Researcher: How does a small helical binder grip a site where greasy side chains sit among charged groups and the polar backbone of a loop? That is the problem on the fat body protein 2-like protein from Tenebrionidae.

The target sequence is: MALIFRESTITKLRSGILMCRYFCDKARIKKTLSKEFSQGRTLSLDQNVAIITGGAEGIGLAIARVFLKCGISGLAVADCSKEKGEESIKQLACEFGENKVLFFDGDMSQSKAFDRVFKETLNHFENVNIVVNNAGVMNDVNWECQVNTNLSGTIIGTLLGMQYMSKTSLGQGGTIINVASIMGLIPSSGYPIHTLTQFGIVGFSRAIGNLNHFDRTGVRVTALCPGLTNTKLLKQAPYHAINDKFRKEFKEESGGCVLQKPESVALATLDVLQDALPGSVWVVENNSKPYEIRFPEVADLRFKNKC

The starting minibinder, 67 residues long, is: MTLEEELQRLINEARRLVREKLERGNPNAPRFAKRWRRIVFVDSDTGDLEGLIRQLRRLIREVRRSR

Here is the predicted structure of the unmutated complex.
Amino acid sequence: MALIFRESTITKLRSGILMCRYFCDKARIKKTLSKEFSQGRTLSLDQNVAIITGGAEGIGLAIARVFLKCGISGLAVADCSKEKGEESIKQLACEFGENKVLFFDGDMSQSKAFDRVFKETLNHFENVNIVVNNAGVMNDVNWECQVNTNLSGTIIGTLLGMQYMSKTSLGQGGTIINVASIMGLIPSSGYPIHTLTQFGIVGFSRAIGNLNHFDRTGVRVTALCPGLTNTKLLKQAPYHAINDKFRKEFKEESGGCVLQKPESVALATLDVLQDALPGSVWVVENNSKPYEIRFPEVADLRFKNKC
Amino acid sequence: MTLEEELQRLINEARRLVREKLERGNPNAPRFAKRWRRIVFVDSDTGDLEGLIRQLRRLIREVRRSR
Repeated sequence: MALIFRESTITKLRSGILMCRYFCDKARIKKTLSKEFSQGRTLSLDQNVAIITGGAEGIGLAIARVFLKCGISGLAVADCSKEKGEESIKQLACEFGENKVLFFDGDMSQSKAFDRVFKETLNHFENVNIVVNNAGVMNDVNWECQVNTNLSGTIIGTLLGMQYMSKTSLGQGGTIINVASIMGLIPSSGYPIHTLTQFGIVGFSRAIGNLNHFDRTGVRVTALCPGLTNTKLLKQAPYHAINDKFRKEFKEESGGCVLQKPESVALATLDVLQDALPGSVWVVENNSKPYEIRFPEVADLRFKNKC
Repeated sequence: MTLEEELQRLINEARRLVREKLERGNPNAPRFAKRWRRIVFVDSDTGDLEGLIRQLRRLIREVRRSR
């Protein structure tokens, strides 16, 4: 097994750029958190262009707004909800400038639709270097659609992102953030099929985020796993459990939990953009600062035989 | 050689040349990279293989002349 995610190994592989960035970014983030979070984030996303899926509402819209507040040069928002998307984007365009935001109505689980978003974004902004795969549903009754939206949409967005942003395609590299859920790390007995899709996103992100893929392409792939967040998706979740028994399980699992703000998740994407190593997985919960998940080796998890 | 084969050859050659200029810090190399990416990712939807070939040949000439 390669010694992935050890600081010394990463330092050797990207000695000048990543070593300097690691130390500088940590120091800059500590200064930013002590002063600039309390007065608004001042991290600049100037010269950056992002695509966000599921950006018409909830976490995705919060991410879009945070990126615009950080001065992002261009933003493409894709969502299958035409009415909500057009309303949200009109508001963003009014606040931040009509030339900064594009909206695409479409199903990002379809390769042609997602590819069109990349091409139109590149044509309009002449760049793409951030992809946020955030589109998802929580519906175990319509599980086929959920698997397709959550898994295929994430896979397609990541593979296209690597194609368009890769240094092998004369791109500048960039970052792909796959938004999963805490349910990608801790299974939900009330939502087993959603759990399957979220574990799939986490596993996929760790695999394609391998340092060898990053070294070749300059494209960093990471996962962000929000805890329970105050969104319409979560509020509607009890109505989409397989049946009343699964709904009861979910209510017991989530009962008494404090829902975080979508804005807390959005701010965590800035921390991921600054600090995340390729293939890393981050949690943001309880309106708190995000933290990285450490994955143990399989040998450390096995029970000892009683031979 | 078919037009598709010639196009692919020019795509690969242009990419290699532009990458070399990027690695050397050539001040025009970012603009060449943007042109290559527009040709390959955006203009390719036109289906005009002969037009794409002409654009790539022009790009290659400009890249080779840039020092």

Modeller: All structures and binding effects here are computed, and none is measured experimentally. The site combines helical target residues, including Lys119, Leu122, Asn123 and Tyr164, with a loop stretch from Lys167 to Gln172. The binder faces it with its first two helices. Each candidate carries swaps in the binder and is compared with the reference, the best design so far.

Researcher: What does L22F do? In helix 1, Leu22 only grazes the target's Leu170.

Modeller: Predicted binding is weaker. Phe22 makes no lasting contact with the target, so the ring seems to add bulk without adding useful packing.

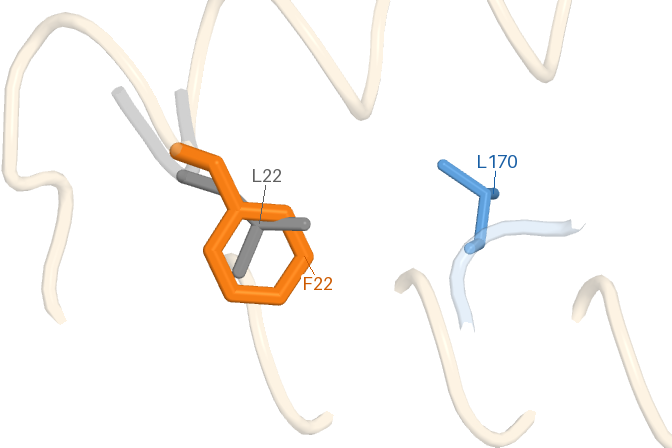
L22F is shown near target Leu170, with the old side chain gray, the new one orange and the target blue. These views use one predicted model apiece and draw its polar contacts as dashes; the text goes by what most predictions agree on, which may be fewer bonds.

Researcher: And A33V/D45I, in helix 2? Ala33 rests against target Leu170, while Asp45 touches target Lys119 and forms a salt bridge with it.

Modeller: Predicted affinity falls sharply. Val33 and Ile45 touch the same partners, and binder Phe41 gains a backbone hydrogen bond to Lys119, but the salt bridge is gone and binder Arg37 leaves target Gly171. Losing the charge pair is a plausible cause, though either swap could contribute.

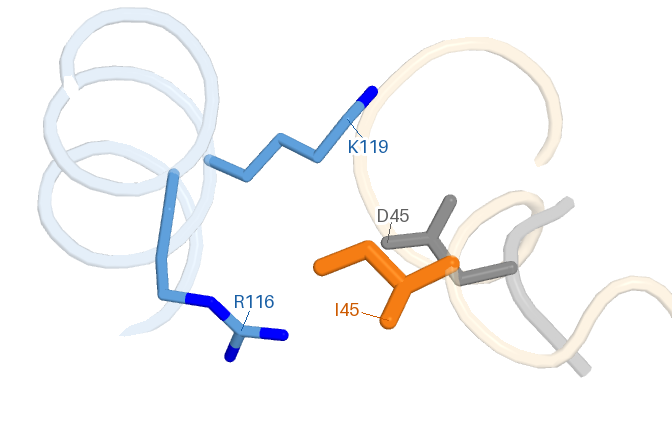
D45I is shown with target Arg116 and Lys119.

Researcher: What about R37A? Arg37, in helix 2, hydrogen-bonds to the target backbone at Tyr164 and Ser169 and lies against Leu170 and Gly171.

Modeller: The calculation strongly disfavors it and finds no reliable bound arrangement. Arginine can donate hydrogen bonds to backbone carbonyls while its long stem packs alongside. Alanine has neither the donors nor the reach, which probably removes an anchor.

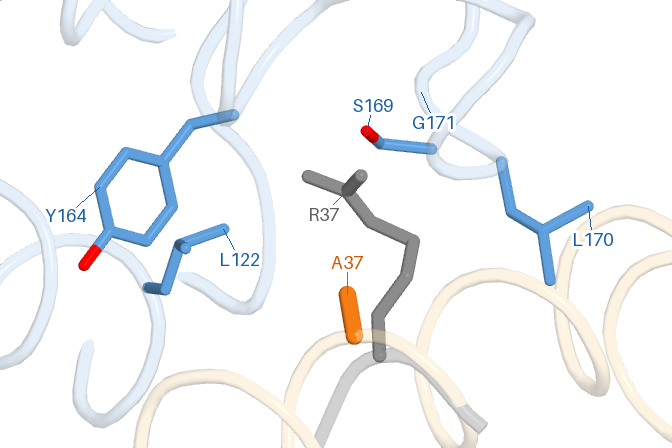
R37A is shown with target Tyr164, Ser169, Leu170 and Gly171.

Researcher: How does R37Q/R38S fare? Besides Arg37, it replaces the neighboring Arg38, which hydrogen-bonds to target Asn123.

Modeller: It is expected to be a much weaker binder. Gln37 keeps the backbone hydrogen bonds but loses the loop packing, and Ser38 has no steady partner. The binder shifts: its Phe41 trades target Leu122 and Ser169 for Gln163 and a backbone hydrogen bond to Lys119, and its Val42 leaves Asn123. Keeping the hydrogen bonds at position 37 is apparently not enough in this pair.

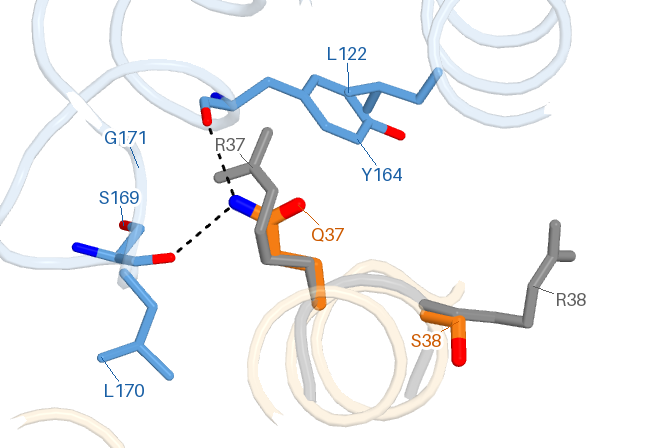
R37Q/R38S is shown near target Tyr164, Ser169 and Leu170, with the old binder laid onto the new pose.

Researcher: Consider R15G/F41M. Arg15 in helix 1 touches target Leu170, and Phe41 in helix 2 sits against target Leu122, Tyr164 and Ser169.

Modeller: Predicted binding is far weaker, and the binder cannot be placed with confidence. Glycine may loosen the helix as well as removing a contact, and flexible methionine may be a poor substitute for a flat ring. Their effects cannot be separated.

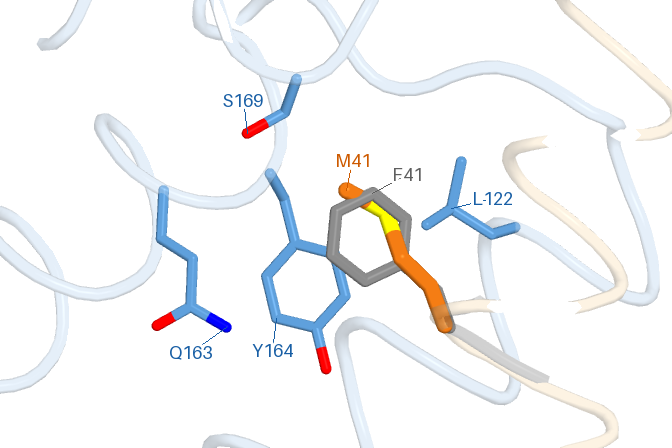
F41M is shown with target Leu122, Gln163, Tyr164 and Ser169.

Researcher: What happens with V42I? Val42, in helix 2, touches target Asn123.

Modeller: Predicted affinity rises, and this candidate becomes the reference. Ile42 keeps Asn123 and also reaches target Lys119. Lysine has a long hydrocarbon stem beneath its charge, and isoleucine's extra carbon probably makes use of that surface.

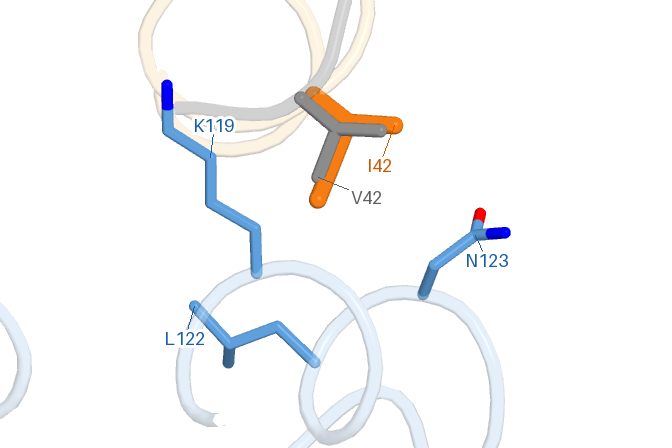
V42I is shown with target Lys119, Leu122 and Asn123.

Researcher: And V18A/I42V? Val18 in helix 1 leans on target Leu170, and Ile42 has the contacts you just described.

Modeller: This pair is heavily disfavored by the calculation. Ala18 hardly reaches Leu170, and Val42 loses Lys119. Undoing the earlier gain should explain part of the drop, and thinner packing around Leu170 likely adds to it.

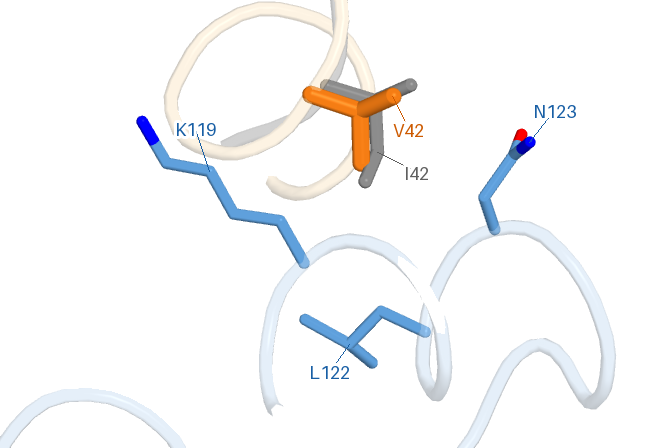
I42V is shown with target Lys119, Leu122 and Asn123.

Researcher: What does R37F give, putting a ring where arginine bonds to the target backbone and lines the loop?

Modeller: Much weaker predicted binding, with no dependable placement. Phenylalanine is large, but its side chain cannot donate those hydrogen bonds, suggesting that bulk alone does not serve here.

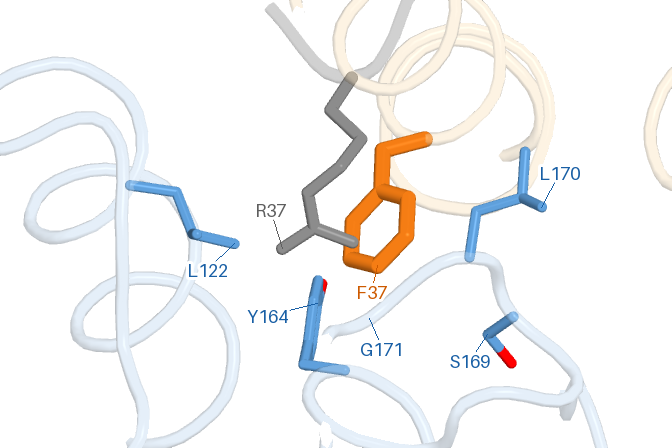
R37F is shown with target Tyr164, Ser169, Leu170 and Gly171.

Researcher: How about R19Q/P30R? Arg19 in helix 1 hydrogen-bonds to the backbone of target Thr168, while Pro30 in helix 2 has no regular target contact.

Modeller: The calculation favors it, so both swaps join Ile42 in the reference. Gln19 gives up the Thr168 bond and settles against target Leu170. Arg30 hydrogen-bonds to the backbone of Leu170 and touches target Gln172. Holding the loop by both side chain and backbone may explain the gain, but neither swap can take the credit alone.

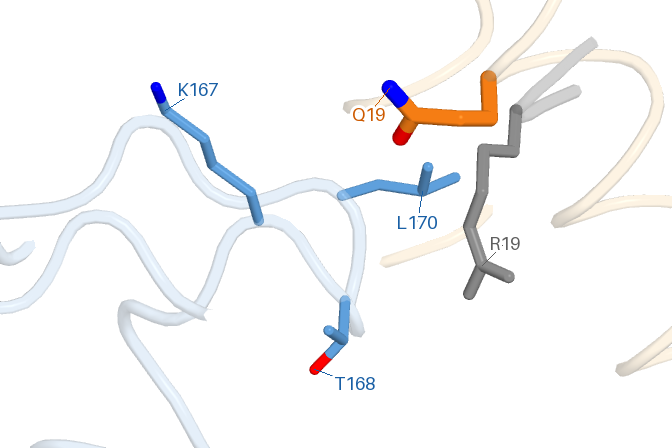
R19Q is shown with target Lys167, Thr168 and Leu170.

Researcher: What about R37V/F41Q? Arg37 still holds the target backbone and loop, and in this reference Phe41 touches target Tyr164 and Ser169.

Modeller: Predicted affinity falls steeply, and no trustworthy complex emerges. Valine cannot reproduce arginine's hydrogen bonds, and glutamine puts a polar amide where a ring packed. Either change could be responsible.

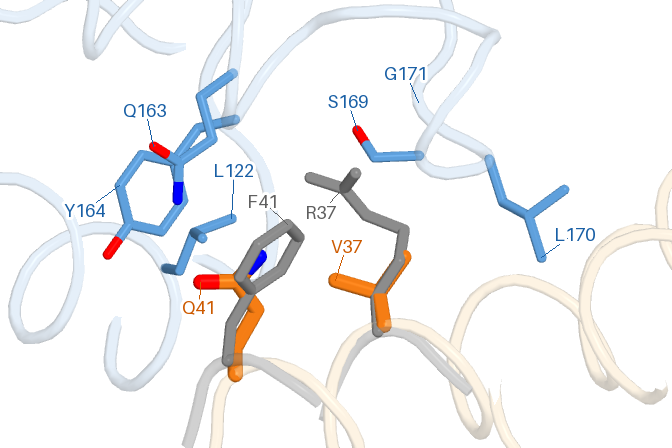
R37V/F41Q is laid onto the earlier design's pose, near target Tyr164, Ser169 and Leu170.

Researcher: And R37Y/R38K? Those arginines bond to the target's backbone and to its Asn123, respectively.

Modeller: A far weaker binder is expected, again with an uncertain placement. Tyrosine can donate a hydrogen bond and lysine keeps the charge, but neither has arginine's broad array of donors. The earlier single swaps suggest that position 37 could account for this, so the effect of Lys38 remains unknown.

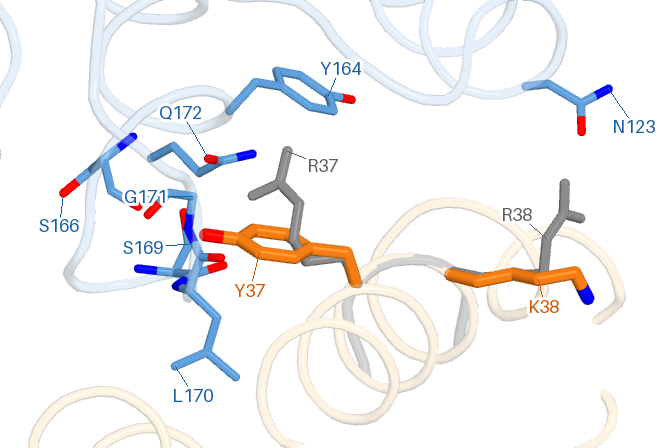
R37Y/R38K is laid onto the earlier design's pose, near target Asn123, Tyr164, Ser169 and Leu170.

Researcher: What does F41I do, in place of the ring against target Tyr164 and Ser169?

Modeller: Predicted binding is weaker. Ile41 keeps Tyr164 and picks up target Lys119, but loses Ser169. Both side chains are hydrophobic, so shape probably matters, with a flat ring fitting better than a branched chain.

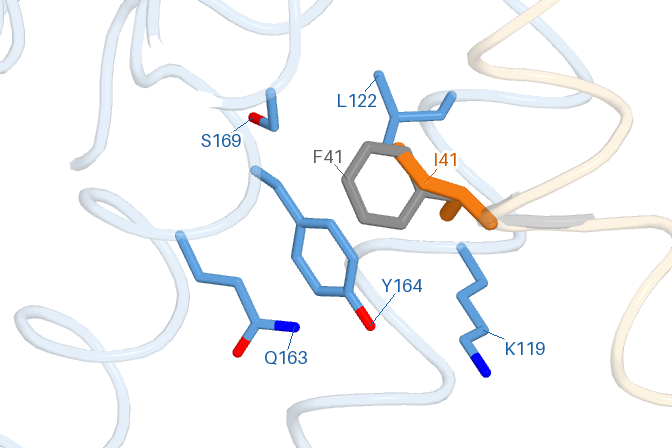
F41I is shown with target Lys119, Tyr164 and Ser169.

Researcher: Take R30M/F41Y. Arg30 engages the target's Leu170 backbone and Gln172, and Phe41 meets its Tyr164 and Ser169.

Modeller: The calculation disfavors this by a wide margin. Met30 keeps Gln172 but loses the hydrogen bond, and Tyr41 touches target Leu122 and Tyr164 but not Ser169. Binder Arg37 and Asp45 also lose their packing against target Gly171 and Lys119, respectively. The missing bond and the need to accommodate a hydroxyl may both contribute.

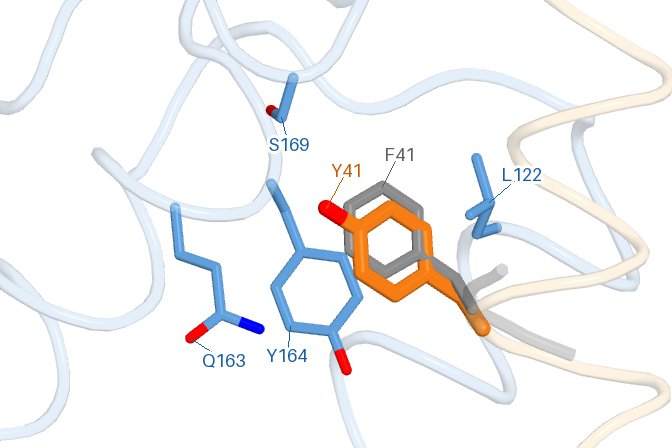
F41Y is shown with target Leu122, Gln163, Tyr164 and Ser169.

Researcher: How does R30N/D45Y fare? It replaces the arginine bonded to target Leu170 and the aspartate paired with target Lys119.

Modeller: There is a large fall in predicted affinity. Neither Asn30 nor Tyr45 stays in contact with the target, although binder Phe41 gains a backbone hydrogen bond to Lys119. Asparagine is probably too short to reach the loop, and tyrosine offers the lysine no negative charge.

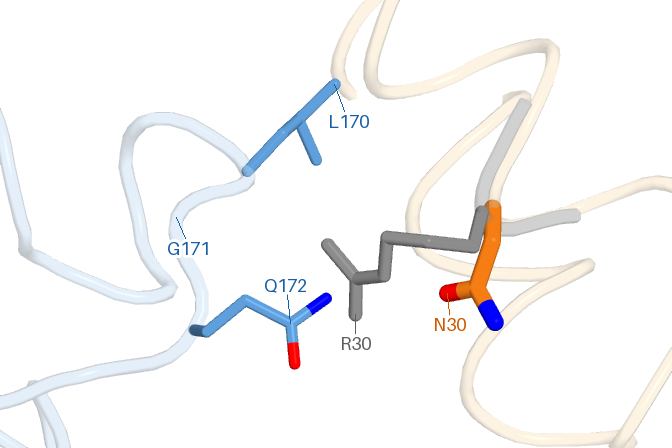
R30N is shown with target Leu170, Gly171 and Gln172.

Researcher: And R30S/R38N, at the arginines that hydrogen-bond to target Leu170 and Asn123?

Modeller: Predicted binding is much weaker. Ser30 and Asn38 find no stable partners, and binder Arg37 slips off target Gly171. Both new side chains can form hydrogen bonds, so lost reach or charge is the likelier trouble.

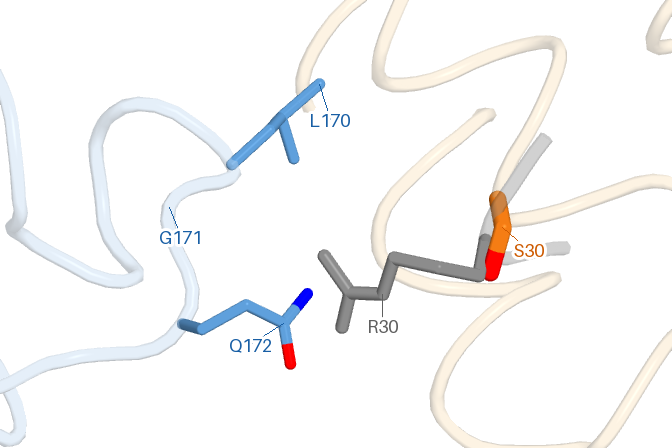
R30S is shown with target Leu170, Gly171 and Gln172.

Researcher: What of R15Y/F41E? Arg15 lies against target Leu170, and Phe41 against target Tyr164 and Ser169.

Modeller: It is strongly disfavored by the calculation, which settles on no convincing complex. Putting a carboxylate where a ring packed is likely costly, because the charge must shed water. The share due to Tyr15 is unresolved.

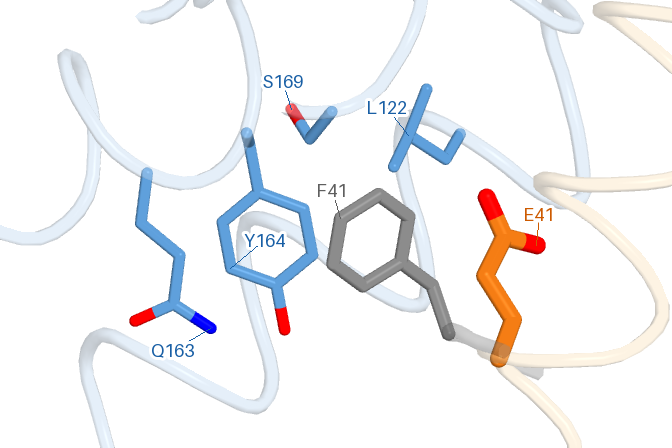
F41E is laid onto the earlier design's pose, near target Leu122, Gln163, Tyr164 and Ser169.

Researcher: What happens with V18W, where valine touches target Leu170?

Modeller: This candidate is expected to be a much weaker binder. Trp18 still touches Leu170, and binder Lys34 gains a salt bridge with target Glu126, but binder Gln19 and Arg30 lose their hold on the loop. The large indole probably crowds the loop away from them.

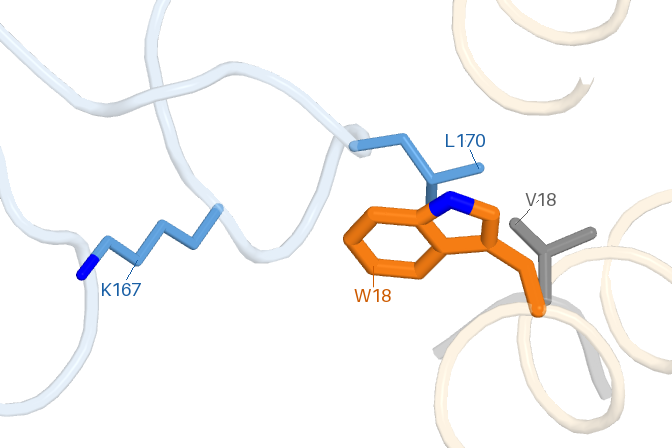
V18W is shown with target Lys167 and Leu170.

Researcher: Which design comes out best overall?

Modeller: The one carrying R19Q/P30R/V42I. Its predicted binding is far stronger than that of the starting design, and its interface is modelled with confidence.

Its sequence is: MTLEEELQRLINEARRLVQEKLERGNPNARRFAKRWRRIVFIDSDTGDLEGLIRQLRRLIREVRRSR

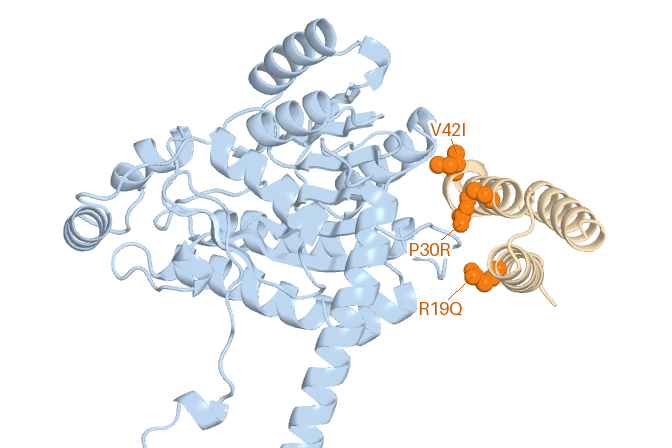
The whole final complex is shown with the target pale blue, the binder pale orange and the side chains that differ from the start as orange spheres.

Researcher: So what does this target want from a binder?

Modeller: The predictions favor a snug enclosure of target Leu170 by binder Arg15, Val18, Gln19, Ala33, Trp36 and Arg37, together with long hydrogen-bond donors that reach the target backbone. Arg37 is the clearest case, since every candidate replacing it has far weaker predicted binding. Binder Arg30 on the loop and Arg38 at target Asn123 also look useful, though they only change alongside other residues.

Toward the target's helices, the predictions favor a plain aromatic ring at binder position 41 against Tyr164, isoleucine at 42 spanning Lys119 and Asn123, and probably a negative charge at 45 to pair with Lys119. They argue against tryptophan at 18, phenylalanine at 22, isoleucine at 41 and small or aromatic residues at 37. With less certainty, because the evidence comes from paired swaps, they also discourage shortening the side chains at 18, 30 and 38 or making position 41 polar.